# An antibody Fv against a bacterial thioredoxin-like fold protein

The binder covers a loop near the target's N-terminus, the charged face of the helix that follows, and a methionine from a later loop. The target is a bacterial thioredoxin-like fold domain-containing protein. All structures and binding outcomes here are computational predictions, not measured results.

Target sequence: MKIQVAGPGCPRCKETHKNVINACAELNLAADVEYITDIAKITQLGILATPAVIVDGKVVLSGRMPTVEELKRLLQK

Starting Fv: VH: QVQLVQSGAEVKKPGASVKVSCKASGYTSDDYFDHWVRQAPGQGLEWMGRIDVEGGETKYAPRLQDRVTMTRDTSTSTVYMELSSLRSEDTAVYYCARDEYDDGESRFYWGQGTTVTVSS VL: DVVMTQSPLSLPVTLGQPASISCKSSQSLQLEPGLNLLNWFQQRPGQSPRRLIYEASKRASGVPDRFSGSGSGTDFTLKISRVEAEDVGVYYCMQELHTPYTFGQGTRLEIK

Backbone model:
Amino acid sequence: MKIQVAGPGCPRCKETHKNVINACAELNLAADVEYITDIAKITQLGILATPAVIVDGKVVLSGRMPTVEELKRLLQK
Amino acid sequence: QVQLVQSGAEVKKPGASVKVSCKASGYTSDDYFDHWVRQAPGQGLEWMGRIDVEGGETKYAPRLQDRVTMTRDTSTSTVYMELSSLRSEDTAVYYCARDEYDDGESRFYWGQGTTVTVSS
Amino acid sequence: DVVMTQSPLSLPVTLGQPASISCKSSQSLQLEPGLNLLNWFQQRPGQSPRRLIYEASKRASGVPDRFSGSGSGTDFTLKISRVEAEDVGVYYCMQELHTPYTFGQGTRLEIK
Repeated sequence: MKIQVAGPGCPRCKETHKNVINACAELNLAADVEYITDIAKITQLGILATPAVIVDGKVVLSGRMPTVEELKRLLQK
Repeated sequence: QVQLVQSGAEVKKPGASVKVSCKASGYTSDDYFDHWVRQAPGQGLEWMGRIDVEGGETKYAPRLQDRVTMTRDTSTSTVYMELSSLRSEDTAVYYCARDEYDDGESRFYWGQGTTVTVSS
Repeated sequence: DVVMTQSPLSLPVTLGQPASISCKSSQSLQLEPGLNLLNWFQQRPGQSPRRLIYEASKRASGVPDRFSGSGSGTDFTLKISRVEAEDVGVYYCMQELHTPYTFGQGTRLEIK
């Protein structure tokens, strides 16, 4: 499973990144987590609002900061 | 550019509560956390918690989580920290601080501090 | 809690000379390669703190270029290339990767 967190390095974006890592740890999920801060790449992915979470190429959340519990539910689908 | 202005000094007895305000003025982005940090006399800094003003989500230091509440009033650009069941060891200067991101820049502002004295 | 250990705790320095402050954390502060969530703050006598360095090595706006930060993982350093009289104060490292966020004990810089 590949998880990408997109955001230009803002406080909410960094918190989202931490929350993804923690959600994976609580689920014992072996995931490759990447943090994308390059605005050109974020735009190329079609992401219009940050923070965003992308799971295996599909945007599952954007424009708000998810909690760890919300991420755990999203990642178990 | 943001200024953080805190409410005035407080003297409290053990067992009471205190509520400190922190009002932001000037331009700020909507991408920030507000933190509360305290400093006991002659001591270092202790992080108490933070609030995400946009979503209202809070995180507190576990040692304080049963006694601290952080809230916001977006209409007045003000955040609050309330500490209950005060003890003498809660005597400190209480700072609010804003960790903000705007247009590629990370900025960190501090309020002037609020002295809270807890004495019998 | 992540323990942040600074050394030295007291740092007398001659004006114009370099100064170096170490900060070691009990856990890694690396969120990802090249990204360490470590801050340095300066508190001048009687004033609120101000941030000097964020993400281990990035200088905050308005901070003179004589201040620099380096390190990764668990070992971090703040350097002042040439100490000036205005640099007197207490310097704190702070980690913001693990909740609760924690500060080092502080390093008091004085001119001797």

Residues are numbered sequentially along each chain, not by an antibody scheme. At the start, the heavy chain covers target Pro8 through Arg12, Glu15 and Met65, while the light chain meets target Lys14, His17, Lys18 and Tyr35. Each candidate is built on and compared with the parent, the best design so far.

## The loop and the helix face

The first candidate combines heavy-chain E54L with light-chain E32Q and P33K, and is more likely to bind, by the model. In CDR-H2, Leu54 gives up a salt bridge to target Arg12 and only grazes it. In CDR-L1, Gln32 trades the glutamate's contacts with target Tyr35 for hydrogen bonds to target His17 and the Val33 backbone, plus packing against Ile21. An amide can both donate and accept hydrogen bonds, which may suit this spot. Light-chain position 33 stays off the target. No swap can be credited alone, and all three carry forward.

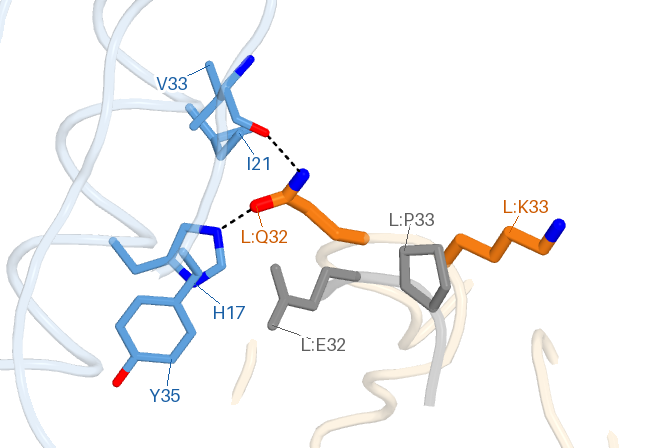
Light-chain E32Q and P33K, with old side chains in gray, new ones in orange, and target His17, Ile21, Val33 and Tyr35 in blue. Throughout, dashed lines are the polar contacts of just the one model drawn; a bond that most other predictions lack is treated as absent in the text.

Light-chain Y101T, in CDR-L3, makes binding less likely in the model. The tyrosine hydrogen-bonds to target Lys18, whereas threonine has no lasting contact. It keeps a hydroxyl but is probably too short to deliver it. The parent stays.

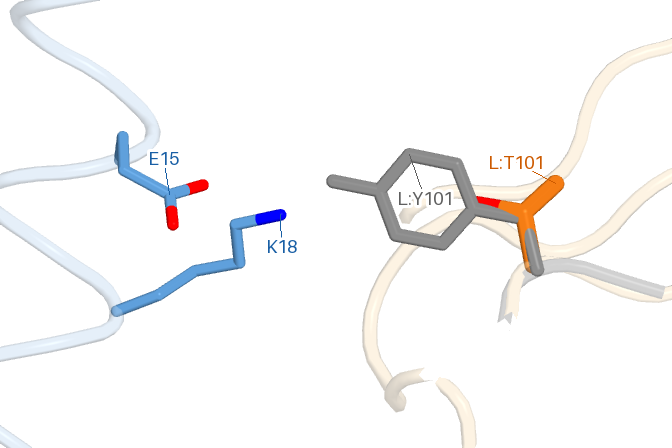
Light-chain Y101T beside target Glu15 and Lys18.

With heavy-chain D52N, E100R and Y101F, the model finds binding far less likely. Neutral Asn52 still rests against target Arg12 but loses the aspartate's salt bridge to it and the contact with target Met65. Phe101 lacks the hydroxyl for a hydrogen bond to the target Pro8 backbone, and position 100 skims target Pro11 as before. The salt bridge from light-chain Glu96 to target Lys14 also goes. Making the binder more positive near a basic surface may contribute to the drop.

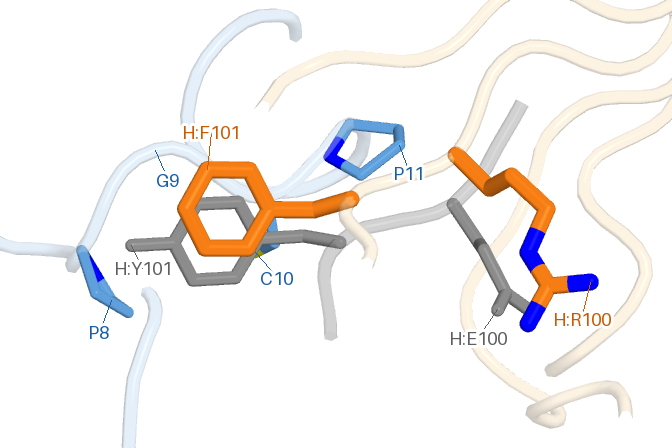
Heavy-chain Y101F and E100R with target Pro8, Gly9, Cys10 and Pro11.

Light-chain Q32S leaves the predicted chance of binding about the same. Serine only brushes target His17, giving up the glutamine's hydrogen bonds and its packing against target Ile21. Those contacts apparently matter less than their appearance suggests. The parent keeps Gln32.

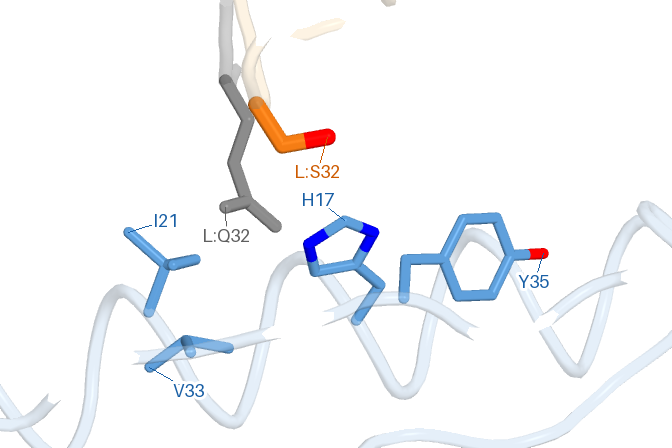
Light-chain Q32S with target His17, Ile21, Val33 and Tyr35.

## CDR-L3 and CDR-H3

The candidate carrying light-chain H98K is more likely to bind, by the model. Neither histidine nor lysine holds a contact with the target from this CDR-L3 position. Elsewhere, heavy-chain Leu54 settles against target Arg12, and light-chain Glu96 loses its salt bridge to target Lys14. These shifts do not clearly explain the gain. Lys98 joins the parent.

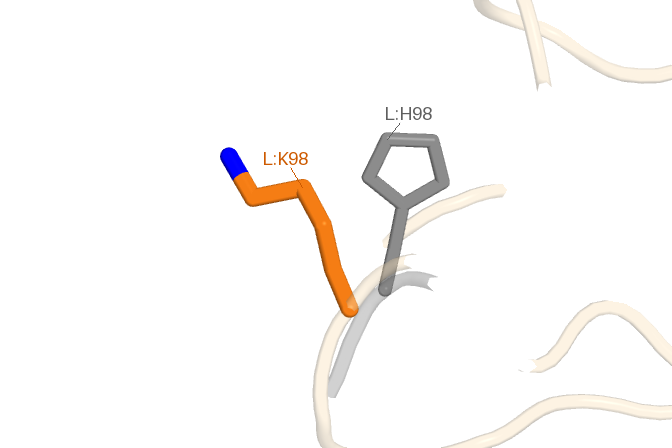
Light-chain H98K, with no target residue near enough to draw.

After heavy-chain Y101E, modelled binding is about as likely as before. Glutamate lies along target Pro8, Gly9 and Cys10 as the tyrosine does, but without the backbone hydrogen bond, and light-chain Gln32 slips off target Ile21. This CDR-H3 position seems to need neither the ring nor that bond. Tyrosine remains in the parent.

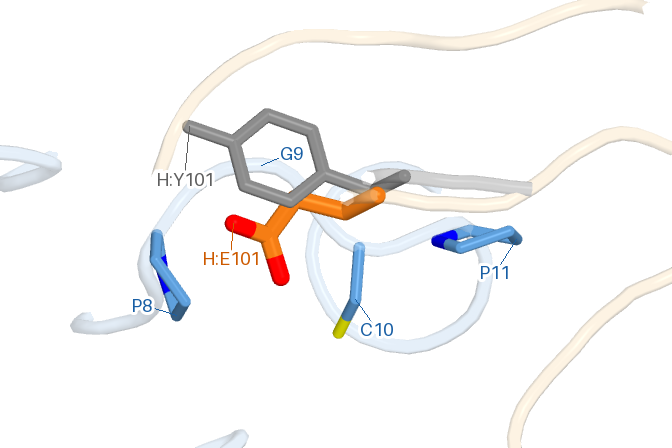
Heavy-chain Y101E along the target stretch from Pro8 to Pro11.

## CDR-L1 and the surrounding loops

Heavy-chain S29N with light-chain Q32S and T99I gives a candidate the model considers less likely to bind. Heavy-chain position 29 and light-chain position 99 have no stable contact before or after. Ser32 again sheds the glutamine's hydrogen bonds, and heavy-chain Asp52 loses its packing against target Arg12 and Met65. Since Q32S alone is neutral on the earlier parent, the other swaps or the combination are the likelier cause.

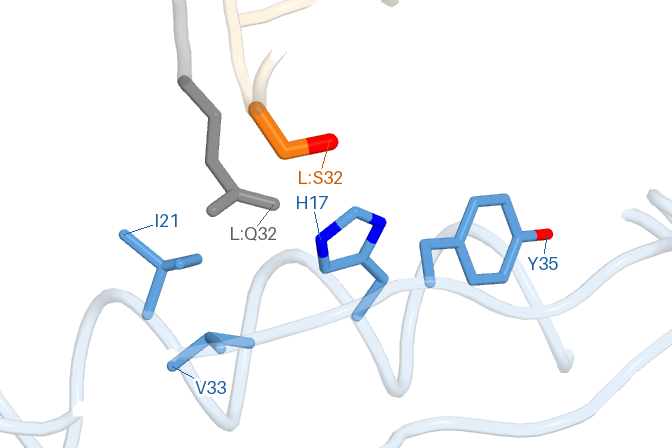
The light-chain Q32S swap near target His17, Ile21, Val33 and Tyr35.

Heavy-chain L54E and G104D, together with light-chain Q32S, lower the computed likelihood of binding. Glu54 restores the salt bridge to target Arg12, Asp104 stays clear of the target, and Ser32 just reaches target His17. Meanwhile, heavy-chain Asp99 loses its salt bridge to target Lys14, and light-chain Leu37 comes off target Lys18. The restored charge pair is not enough to make this set favorable.

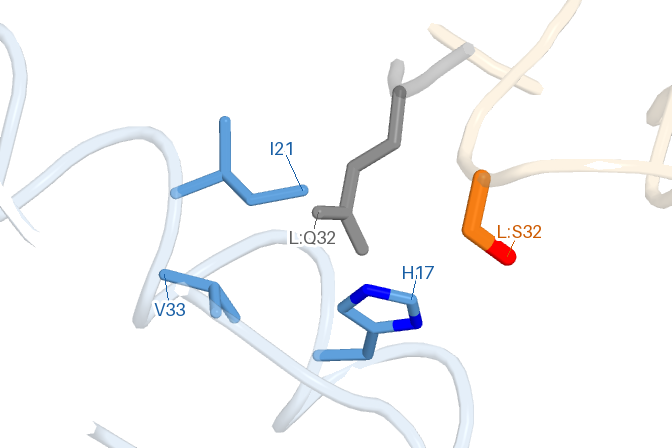
Light-chain Q32S facing target His17, Ile21 and Val33.

Light-chain L31F is far less likely to bind, by the model. The leucine fits against target His17, Lys18 and Ile21 on the helix. Phenylalanine leaves Ile21 and reaches target Lys14 and Tyr35, while light-chain Gln32 loses its hydrogen bond to His17 and heavy-chain Asp99 its salt bridge to Lys14. The larger, rigid ring probably pushes the interface out of register.

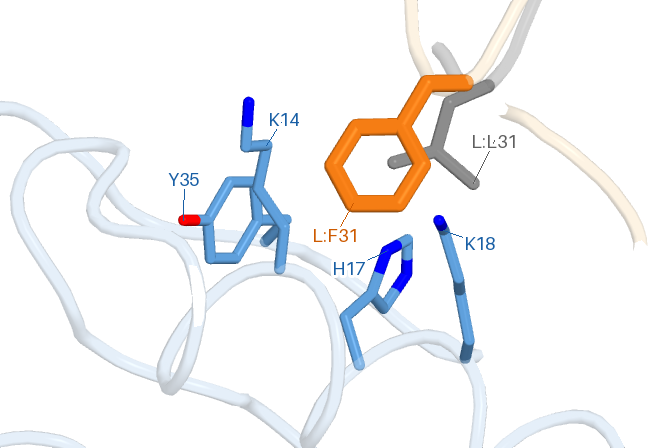
Light-chain L31F with target Lys14, His17, Lys18 and Tyr35, the old binder overlaid on the new pose.

The next candidate carries heavy-chain D102V with light-chain Q30E and Q32S, and is predicted less likely to bind. Neither of the first two positions engages the target, before or after. Ser32 retains only a glancing contact with target His17, and light-chain Glu96 regains its salt bridge to target Lys14. The contacts leave this decline unexplained.

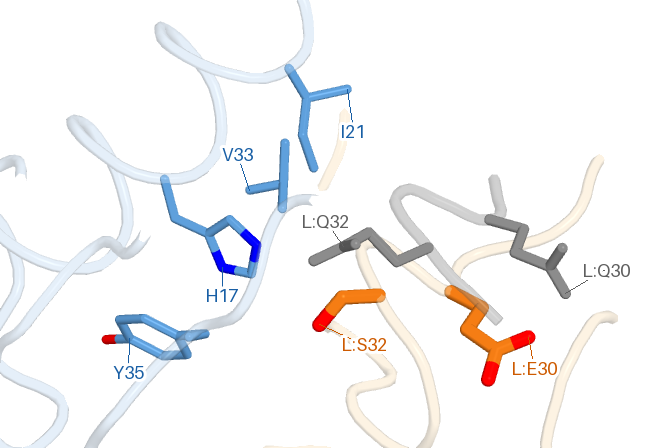
Light-chain Q32S and Q30E with target His17, Ile21, Val33 and Tyr35.

## Around target Pro11 and Arg12

Combining heavy-chain F33N and Y101M with light-chain Q32W makes binding far less likely in the model. In the parent, heavy-chain Phe33 lies against target Pro11, Arg12, Glu15 and Met65, while the other two positions meet the target's loop and helix. The candidate cannot be placed reliably, so its new contacts are unknown.

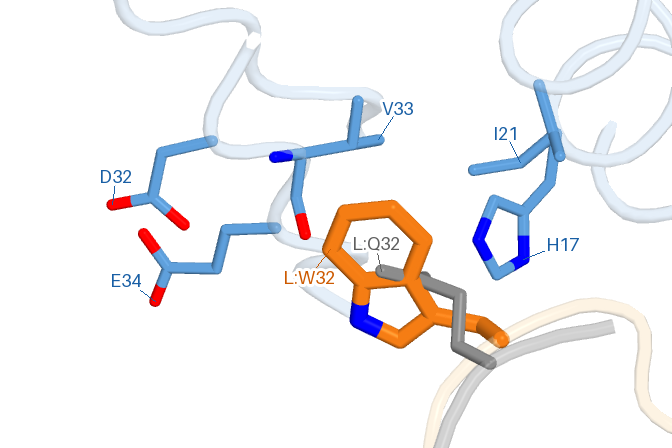
Light-chain Q32W, overlaid on the parent's pose, near target His17, Ile21 and Asp32 through Glu34.

Heavy-chain F33S on its own is far less likely to bind, according to the model. Serine in this CDR-H1 position keeps only target Pro11 of the ring's partners. Heavy-chain Asp52 also loses its hold on target Arg12 and Met65, salt bridge included. The ring appears to supply a broad nonpolar surface for the proline, the methionine and the stems of the charged side chains, and it may keep CDR-H2 in reach too.

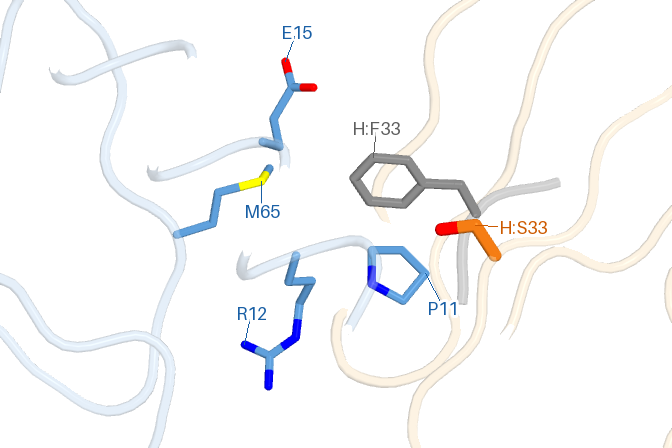
Heavy-chain F33S among target Pro11, Arg12, Glu15 and Met65.

For heavy-chain D99I and Y101L plus light-chain E96W, the predicted chance of binding falls sharply. The parent's Asp99 touches target Pro11 and pairs with target Lys14, and its Glu96 makes a backbone hydrogen bond to target Lys18. No trustworthy pose emerges for the candidate. Replacing acids with bulky hydrophobic groups beside lysines is a plausible cost, though no swap is isolated.

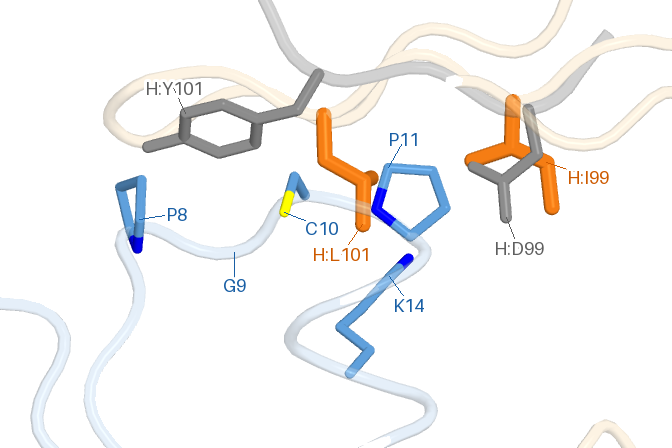
Heavy-chain Y101L and D99I, overlaid on the parent's pose, with target Pro8 through Pro11 and Lys14.

Heavy-chain F33W is about as likely to bind as the parent, by the model. Tryptophan covers the same target residues as phenylalanine, although heavy-chain Asp52 loses touch with target Met65. Set beside the serine result, this suggests that the site needs a large side chain and accepts either ring. Phe33 is kept.

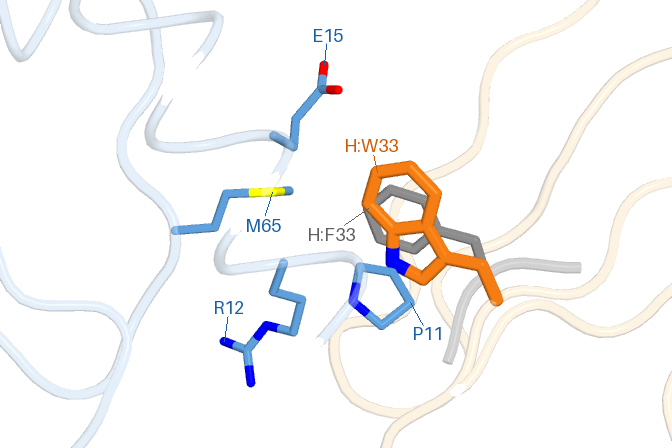
Heavy-chain F33W against target Pro11, Arg12, Glu15 and Met65.

One position along, heavy-chain D34L raises the modelled likelihood of binding. Neither residue has a persistent target contact, and heavy-chain Asp31 loosens from target Cys10 and Arg12, so the contacts do not account for the gain. This position usually points into an antibody's core, where leucine may support CDR-H1 better than a buried charge. The swap carries forward.

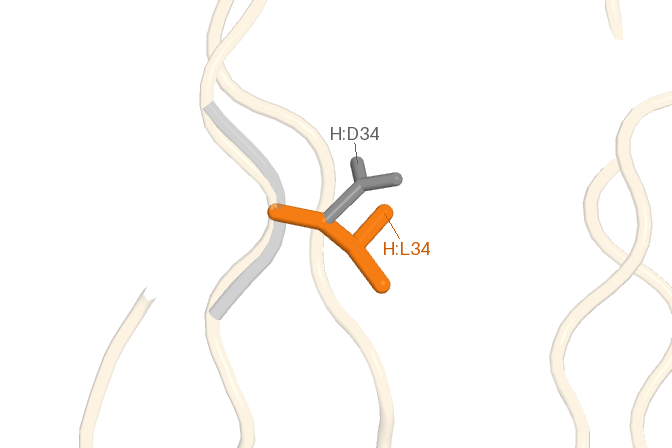
Heavy-chain D34L, with no target residue within drawing distance.

Heavy-chain E100I makes binding neither clearly more nor less likely in the model. Both glutamate and isoleucine merely graze target Pro11, which fits a peripheral CDR-H3 position that can do without its charge. The parent is unchanged.

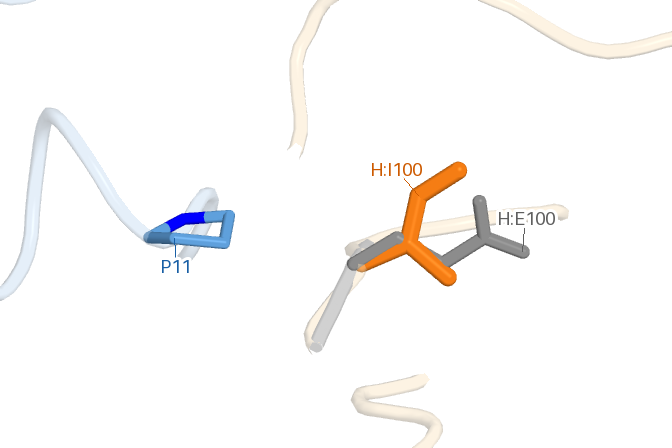
Heavy-chain E100I next to target Pro11.

A candidate with heavy-chain D31T and L54E and light-chain E96V is less likely to bind, by the model. Position 31 exchanges faint contacts with target Cys10 and Arg12 for a faint one with Pro11. Val96 keeps the hydrogen bond to target Lys18, which runs through the binder's backbone. Glu54 again pairs with target Arg12 in a candidate that fares worse, hinting that leucine suits this position better, although it is never changed alone.

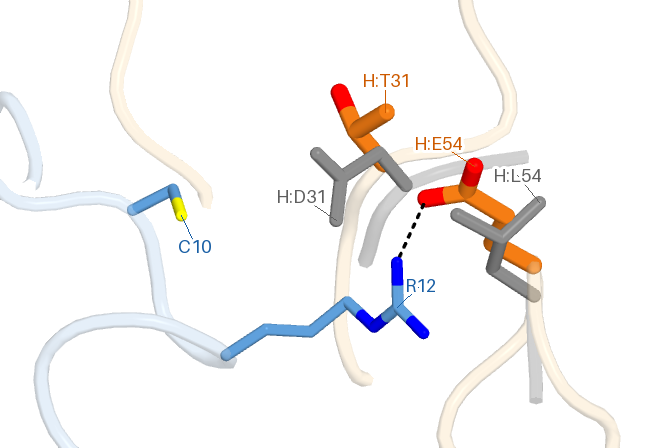
Heavy-chain L54E and D31T with target Cys10 and Arg12.

Heavy-chain D31F and F33Y with light-chain Y101F leave the Fv far less likely to bind in the model. Its pose is too uncertain to read contacts from. Light-chain Phe101 lacks the hydroxyl that bonds to target Lys18 in the parent, and the added CDR-H1 bulk could crowd target Arg12. Either may contribute.

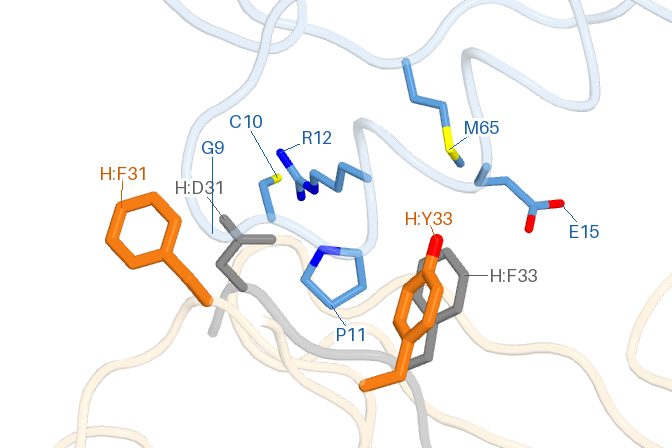
Heavy-chain F33Y and D31F with target Gly9 through Arg12, Glu15 and Met65.

## The whole interface

The best design is the parent established by heavy-chain D34L, which also carries heavy-chain E54L and light-chain E32Q, P33K and H98K. By the model, it is far more likely to bind than the starting Fv, and its interface is predicted with confidence.

Final Fv: VH: QVQLVQSGAEVKKPGASVKVSCKASGYTSDDYFLHWVRQAPGQGLEWMGRIDVLGGETKYAPRLQDRVTMTRDTSTSTVYMELSSLRSEDTAVYYCARDEYDDGESRFYWGQGTTVTVSS VL: DVVMTQSPLSLPVTLGQPASISCKSSQSLQLQKGLNLLNWFQQRPGQSPRRLIYEASKRASGVPDRFSGSGSGTDFTLKISRVEAEDVGVYYCMQELKTPYTFGQGTRLEIK

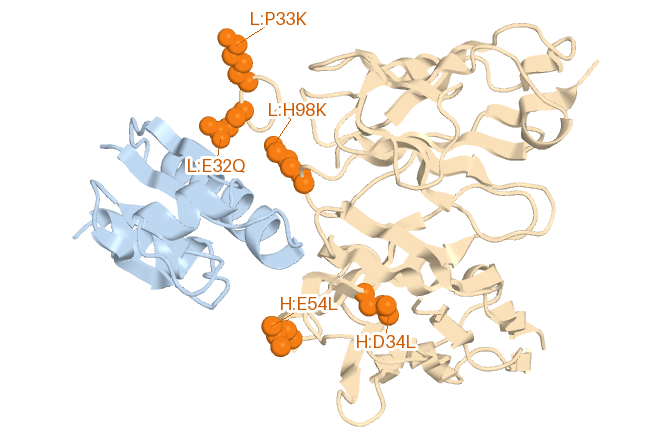
The final complex, with the target in pale blue, the binder in pale orange and the side chains that differ from the start as orange spheres.

The predictions favor a large aromatic, phenylalanine or tryptophan, at heavy-chain 33 against target Pro11, Arg12, Glu15 and Met65. Further along the helix, they favor leucine at light-chain 31 and a tyrosine at light-chain 101 that reaches target Lys18. Around these, heavy-chain Asp52 meets target Arg12 and Met65, and heavy-chain Asp99 meets target Pro11. Heavy-chain Arg50 and Lys59 form salt bridges with target Glu15, though neither is varied.

Away from direct contact, the predictions prefer leucine at heavy-chain 34 and lysine at light-chain 98. They lean, less certainly, toward leucine over glutamate at heavy-chain 54. There is some latitude at heavy-chain 100 and 101 and light-chain 32, where the single swaps tried change little. The changes to avoid are shrinking heavy-chain Phe33 or light-chain Tyr101, putting a bulky ring at light-chain 31 and, on the evidence of combined swaps only, stripping away the acids that face target Arg12 and Lys14.